Client: A loop phenylalanine stands out at this site, ringed by the binder's nonpolar side chains. The target is an arginase family protein from Catonella: MLYLHNFTEVYEKQDFYKNFDYKIFENKKLSGVRGYMDEESGKYLLDEIKNTGELSALHFLDSGNYHHLSRLYIDLIKHPFNLVVYDNHTDMQFSAFGNILSCGSWIADIYENCENVRNIIIIGANEKYIKDCEFKNNDKIIFACSIFDVNMAENNLPIYISVDKDVLSKEEFVSDWDQGKMSLATLTEELHYLAGHYNIIGADVCGEPFIGDDYNIGLSNNINKELANIFVDILYEI

My starting minibinder is: SEIEELEEEIEELQEEAIEILEEMLEEGIINERQFKYAKEFVEYFADYPKSEGVAYAEYKIEILEEHFDMFKKVLEKERRKR

Computed backbone of the complex, before any changes:
Amino acid sequence: MLYLHNFTEVYEKQDFYKNFDYKIFENKKLSGVRGYMDEESGKYLLDEIKNTGELSALHFLDSGNYHHLSRLYIDLIKHPFNLVVYDNHTDMQFSAFGNILSCGSWIADIYENCENVRNIIIIGANEKYIKDCEFKNNDKIIFACSIFDVNMAENNLPIYISVDKDVLSKEEFVSDWDQGKMSLATLTEELHYLAGHYNIIGADVCGEPFIGDDYNIGLSNNINKELANIFVDILYEI
Amino acid sequence: SEIEELEEEIEELQEEAIEILEEMLEEGIINERQFKYAKEFVEYFADYPKSEGVAYAEYKIEILEEHFDMFKKVLEKERRKR
């Protein structure tokens, strides 16, 4: 099952999901969720996920402006696990407002508040953001260029995987955030490796292009189809 | 031109948003660390490349307006607690 959080209408211009079982959360009119998530909108989304969503699924979260929705899915995991994040950014900035989650702070919030998350692995983050990160010298937080460089304590734990497509090179497609250097082939290889070596609790994908960028929305559609094929075989046996 | 007008609006919104963050810092509603990161977030969206066109500039303006409104709501809420 694919779950799509349709905030910007970007998925209406795509078709990758139509060959799978899918559900769409129509959140286009929801305010207080772009770049941050206010208390009222957070409660609404969490209730929607609990009532009609599914943790053991692939979740599409729209633009990177909504990456903080991963925090809501992670809240449903009630046992120890490791978090693996593919992202050009660290997402470990502190929110200016302690009770308001943001797309730039959601991993910092997990670090401080989620005891079940034992290790946080961030793959592909730009060195300039790592240098500015207050948590870069913490044993729980692992920054790497590749999952193959990572030596995790408690490596028998299941994992949750979060992919921001802005980890990919602009040669693959252009998102609405600044981008990294990873090829799609490398990302695909690493995700197959993770699936073969760990129990995957669930996964999500964000990093969609600007809604007005039809060319890159088409490229994103192809990338999303490839990611869906990887995860559906792992999470759901049809 | 239309793009120049939108760029001016982006600059104005950035300035207004940073002013609210400065008020929050002075009043102790946020600390220096929180101010730094919120300001960096505003500055990221205000840094609009001219080559992106009108639709992208309007997109950036929408995001800045939403954050400005959110900052104002938090400031007003915290002042009422006094």
């Amino acid at each position: 099952m694919l779950y799509l959080h349709n905030f910007t209408e970007v998925y209406e211009k795509q078709d990758f999901y139509k060959n799978f079982d899918y559900k769409i959360f129509e959140n286009k009119k929801l305010s207080g969720v772009r770049g941050y998530m206010d208390e009222e909108s957070g409660k609404y989304l969490l209730d929607e996920i609990k009532n009609t969503g599914e943790l053991s699924a692939l979740h599409f979260l729209d633009s990177g402006n909504y990456h903080h929705l991963s925090r809501l899915y992670i809240d449903l995991i009630k046992h120890p696990f490791n978090l693996v994040v593919y992202d050009n950014h660290t997402d470990m900035q502190f929110s200016a407002f302690g009770n308001i989650l943001s797309c730039g702070s959601w991993i910092a919030d997990i670090y401080e508040n989620c005891e079940n998350v034992r290790n946080i692995i961030i793959i592909g983050a730009n060195e300039k953001y790592i240098k500015d990160c207050e948590f870069k010298n913490n044993d729980k937080i692992i920054f790497a260029c590749s999952i193959f460089d990572v030596n995790m304590a408690e490596n028998n734990l299941p994992i949750y995987i979060s992919v921001d497509k802005d980890v990919l090179s602009k040669e693959e497609f252009v998102s609405d955030w600044d981008q990294g250097k990873m090829s799609l082939a490398t990302l695909t290889e690493e995700l197959h490796y993770l699936a073969g070596h760990y129990n995957i609790i669930g996964a999500d994908v964000c990093g969609e292009p600007f809604i007005g960028d039809d060319y890159n929305i088409g490229l994103s559609n192809n990338i999303n189809k490839e990611l869906a094929n990887i995860f559906v075989d792992i999470l759901y046996e049809i | 031109s239309e793009i120049e007008e939108l760029e001016e609006e982006i600059e104005e919104l950035q300035e207004e948003a940073i002013e609210i963050l400065e008020e929050m810092l002075e009043e102790g509603i946020i600390n220096e660390r929180q101010f730094k990161y919120a300001k960096e977030f505003v500055e990221y969206f205000a840094d609009y490349p001219k080559s992106e066109g009108v639709a992208y500039a309007e997109y950036k303006i929408e995001i800045l307006e939403e954050h400005f409104d959110m900052f104002k709501k938090v400031l007003e809420k915290e002042r009422r607690k006094r």

Consultant: Every structure and outcome here is a model's prediction, not an experimental finding.

Client: The first round changes the binder by R33H/E40S/Y44R/E66K. R33 and E66 form salt bridges with target E134 and R34, E40 grazes target Q93, and Y44 rests on target W177. Is it expected to keep, gain or lose binding?

Consultant: Likely to lose a great deal. No reliable pose emerges. Removing both salt bridges and putting lysine near an arginine may contribute.

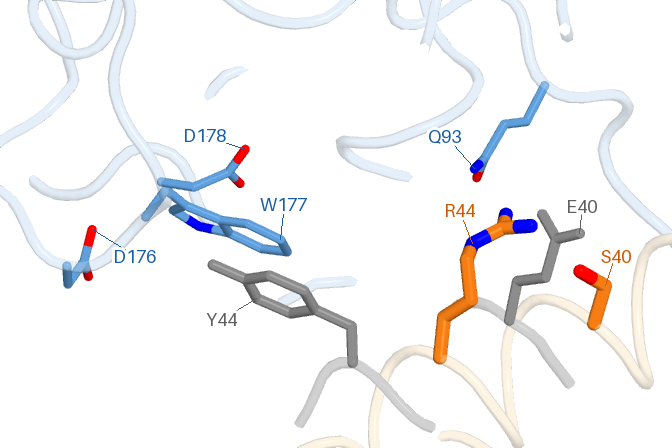
Y44R and E40S near target Q93 and W177, with old side chains gray, new ones orange and target residues blue. Each close-up shows one of several predicted models, with close polar atoms joined by dashes; the description keeps to bonds found in a majority of the models.

Client: In Y37G/E66P, Y37 lies against target Q93, F94 and E134, and E66 pairs with target R34. True or false: this would outperform the running best.

Consultant: False, it is predicted to underperform. Its placement is uncertain, perhaps because glycine and proline both destabilize helices.

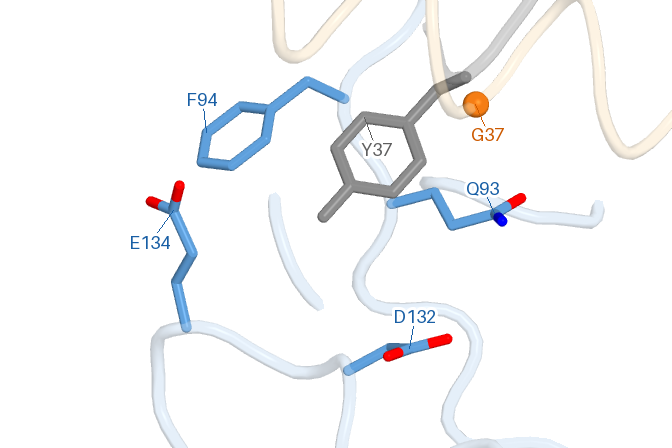
Y37G near target Q93, F94 and E134.

Client: Take F45L/A55K/Y59F/E62D. F45 touches target W177, A55 touches target F210, Y59 hydrogen-bonds to target N65 and D176, and E62 pairs with target R34. Is an improvement predicted?

Consultant: No, a large step backward, with no dependable pose. Losing the tyrosine hydroxyl is one possible cause.

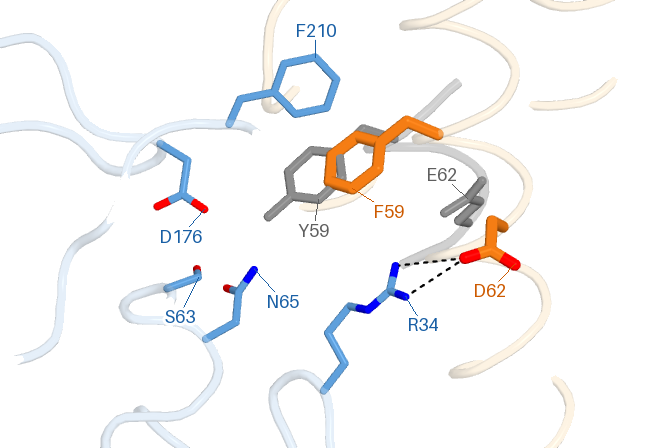
Y59F and E62D near target R34, N65 and D176.

Client: Is F41M/Y44H neutral for binding? Both old rings touch target W177. F41 also meets target C103, and Y44 bonds to the target's D178 backbone.

Consultant: No, it's predicted to be beneficial, and becomes the running best. M41 contacts target G35, Y36 and C103, while H44 keeps W177. Flexible methionine may fit these loops better.

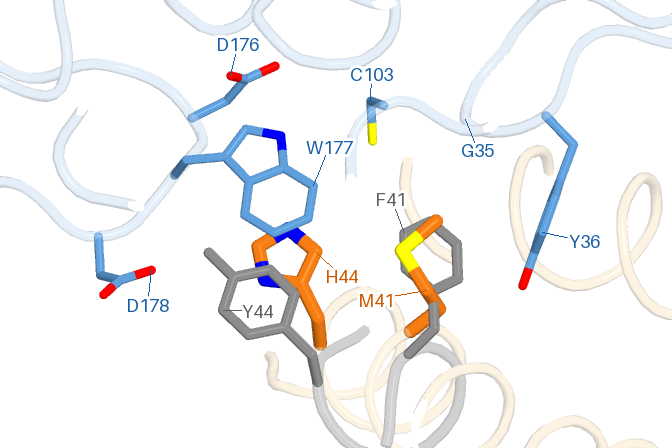
F41M and Y44H near target G35, Y36, C103 and W177.

Client: Can I order L21F/Y56W/E62R/M70Q without losing binding? L21 grazes target F97, Y56 touches target F210, E62 pairs with target R34, and M70 covers target Y36 and F97.

Consultant: No, predicted binding drops. F21 and W56 meet their predecessors' partners and Q70 bonds to the target's Y36 backbone, but R62 faces positive R34, and binder Y59 loses its hydrogen bonds. Either could hurt.

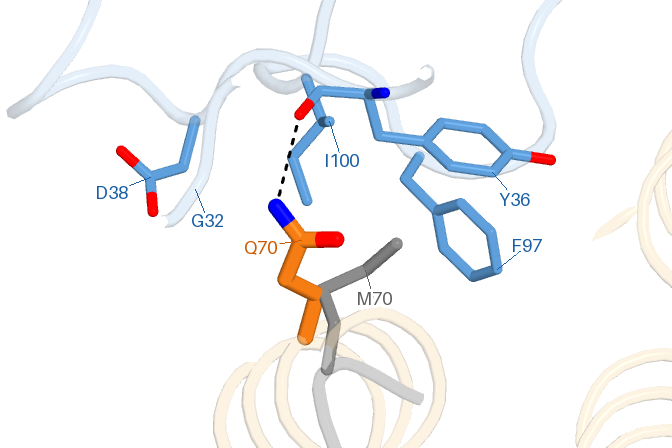
M70Q near target Y36 and F97.

Client: Should I expect M24F/M41F/F71Q/V74A to leave binding intact? M41 touches target G35, Y36 and C103, and the others surround target F97.

Consultant: Expect it to be much worse, with no trustworthy pose. Disrupting the nonpolar cluster around F97 is a plausible reason.

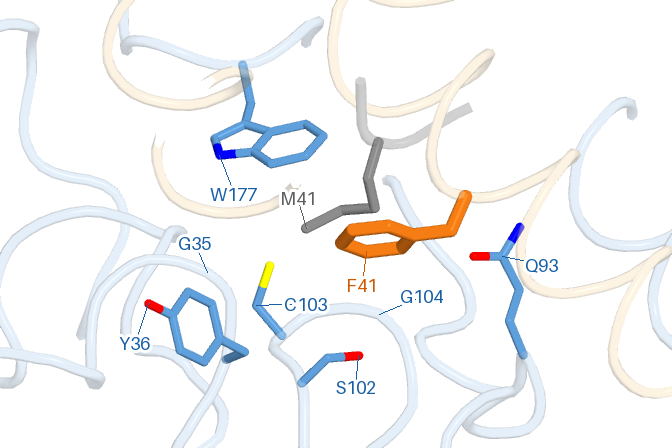
M41F near target G35, Y36 and C103.

Client: In R33Q/Y37S/V74I, R33 contacts target F94 and E134, Y37 now bonds to target S102 and G104, and V74 touches target F97. Is binding expected to hold, rise or fall?

Consultant: Likely to rise, so these changes carry forward. Q33 hydrogen-bonds to target E134, S37 bonds to the target's F94 backbone, and I74 keeps F97. Small serine may let that loop settle closer.

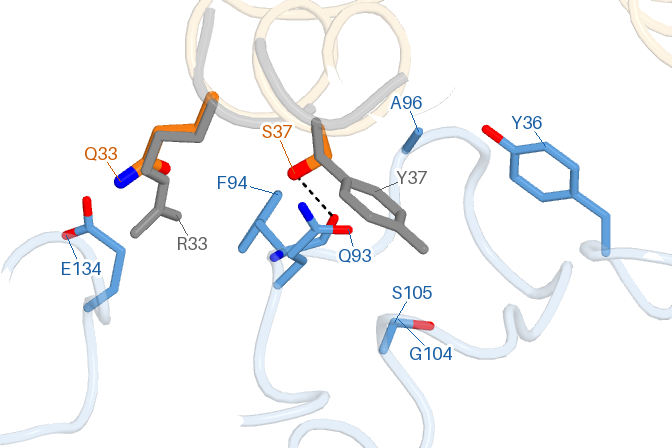
Y37S and R33Q near target Q93, F94 and E134.

Client: True or false: S37V/A38P/F45Y/E62M would outperform the running best. The old residues meet the target's F94 backbone, F97, N65 and R34, respectively.

Consultant: False, it is predicted to underperform badly. Y45 gains a hydrogen bond to target N65, but V37 loses the backbone bond and M62 the salt bridge. Proline may also distort the second helix.

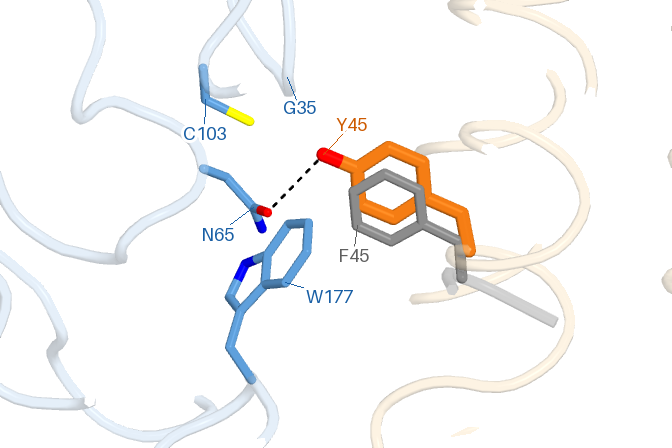
F45Y near target N65 and W177.

Client: Is E40D/H44Q/F45Q/D69A a predicted improvement? E40 bonds to target Q93, H44 touches target W177, F45 touches target N65, and D69 has no lasting contact.

Consultant: Yes, an improvement, and the new running best. D40 and Q44 keep those partners, Q45 hydrogen-bonds to N65, and binder M41 reaches W177. An amide may suit polar N65 better than a ring, though no change is isolated.

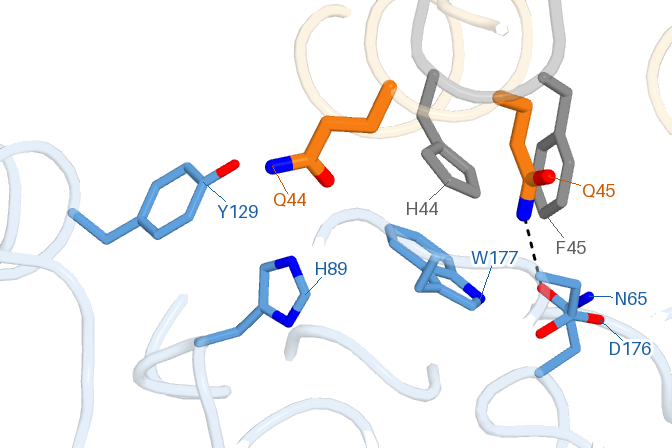
H44Q and F45Q near target N65 and W177.

Client: Is Y59L/E62W/F71L neutral? Y59 engages target D176 and F210, E62 pairs with target R34, and F71 touches target Y36 and F97.

Consultant: No, it's predicted to be highly detrimental, and the pose is unresolved. The new side chains cannot supply the hydrogen bond or salt bridge, which may explain it.

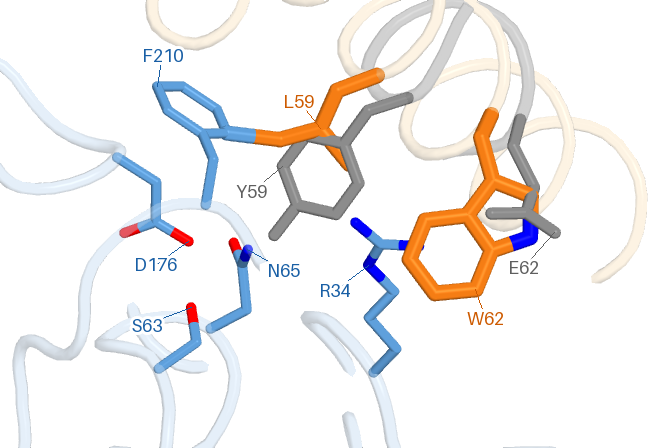
Y59L and E62W near target R34, D176 and F210.

Client: Can I safely order Q34I/A38M/Y59V/M70V? Q34 touches target A96, A38 and M70 touch target F97, and Y59 bonds to target D176.

Consultant: No, modelled binding drops sharply. The binder shifts, V59 keeps only target F210, and V70 loses steady contact. The valines are probably too short to replace what was there.

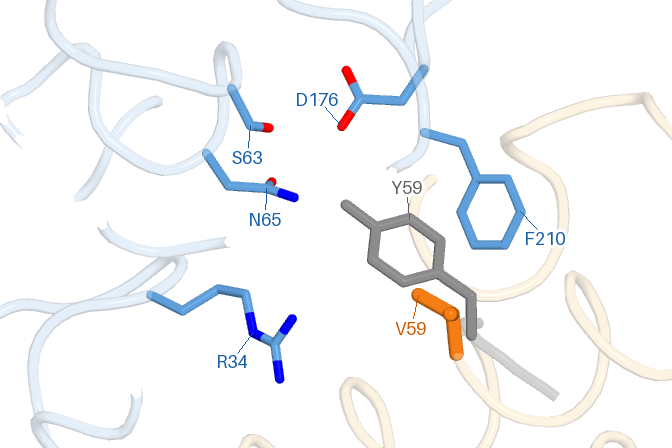
Y59V near target D176 and F210.

Client: Should I expect M24L/P49L to change binding? M24 rests on target F97, while P49, in a loop, has no regular partner.

Consultant: Expect a large change for the worse. L24 keeps F97 and L49 reaches target F210, while binder K36 and D40 lose their links to target D132 and Q93. The local contacts don't explain so large a drop.

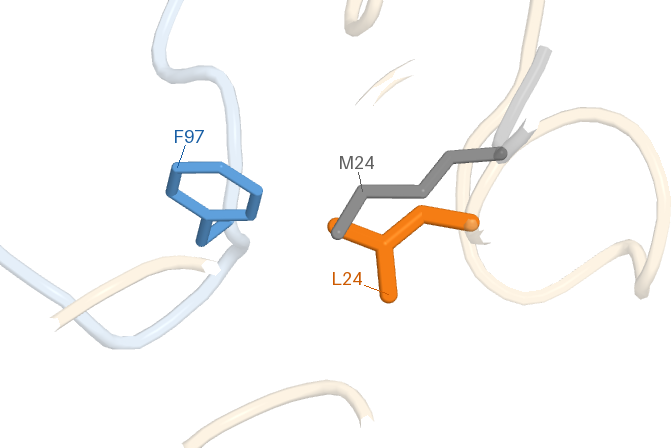
M24L near target F97.

Client: In Q44Y/Y59H/E66D/H67Q, Q44 touches target W177, Y59 bonds to target D176, and E66 and H67 engage target R34. Would it keep, gain or lose predicted binding?

Consultant: Likely to lose it. Y44 adds hydrogen bonds to target D178, and D66 to the backbone around R34, but H59 misses D176. That loss may outweigh the additions.

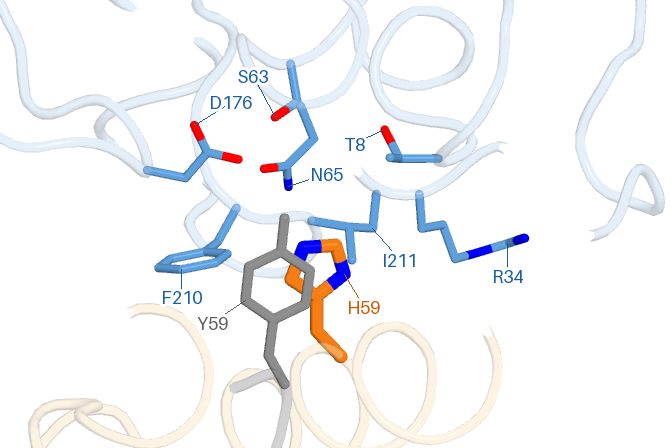
Y59H near target D176 and F210.

Client: True or false: Q34W/I63Q/H67Q would beat the running best. Q34 touches target A96, I63 leans on target R34, and H67 bonds to that arginine's backbone.

Consultant: False, it is predicted to fall far behind. W34 spreads across target F94 to G98 and Q63 bonds to target N65, but Q67 loses the backbone bond and binder A38 leaves F97. Tryptophan may crowd the loop.

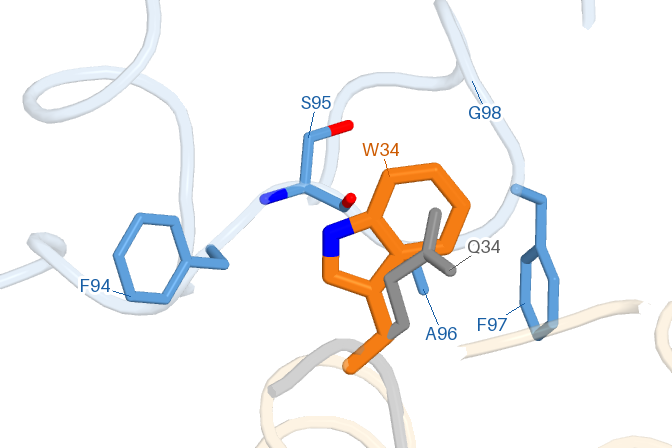
Q34W near target F94, A96 and F97.

Client: Is I20V/K50P a predicted improvement? Neither old residue consistently touches the target.

Consultant: No, roughly equal, so the running best stays. Neither replacement makes steady contact, which probably explains the tie.

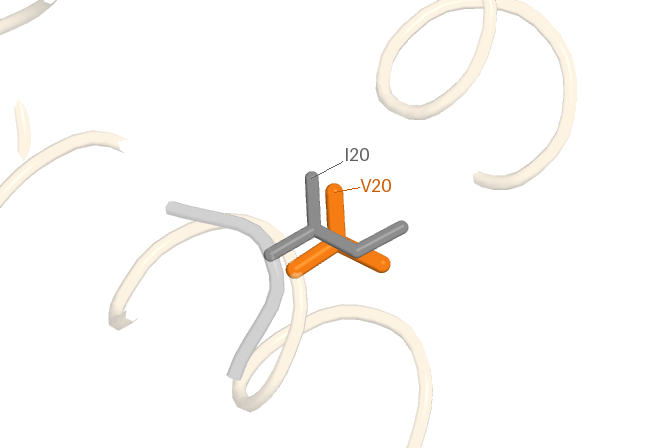
I20V, with no target residue close enough to draw.

Client: Which design is best overall?

Consultant: The one from round nine, which builds on rounds four and seven and is predicted to bind far better than the start: SEIEELEEEIEELQEEAIEILEEMLEEGIINEQQFKSAKDMVEQQADYPKSEGVAYAEYKIEILEEHFAMFKKILEKERRKR

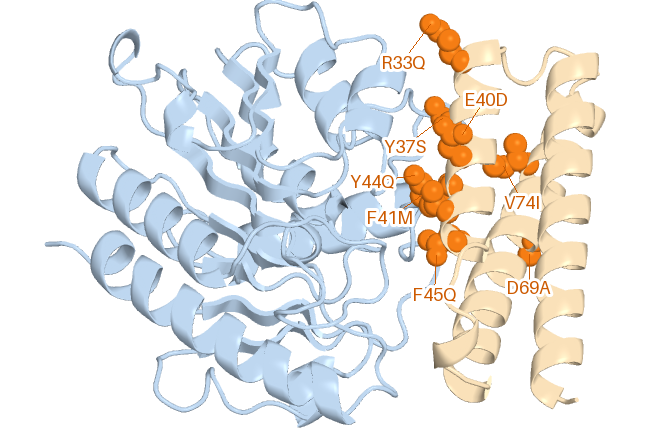
The final complex, with the target pale blue, the binder pale orange and side chains that differ from the start as orange spheres.

Client: What does this target want from a binder?

Consultant: Changes come in groups, so individual preferences are inferences. The predictions favor a nonpolar cradle for target F97, built from binder L21, M24, I30, A38, M70, F71 and I74. They favor flexible M41 against target G35, Y36, C103 and W177, flanked by modest polar side chains: binder Q33, S37, D40 and Q45 hydrogen-bond to target E134, the F94 backbone, Q93 and N65, respectively.

On the third helix, they favor tyrosine at 59, with its hydroxyl on target D176 and its ring on F210, and glutamates at 62 and 66 beside target R34. Every variant replacing any of those three fares worse. They argue against positive charge near R34, proline or glycine within the contacting helices, and shrinking the cradle. Extra contacts alone are no reason to keep a change.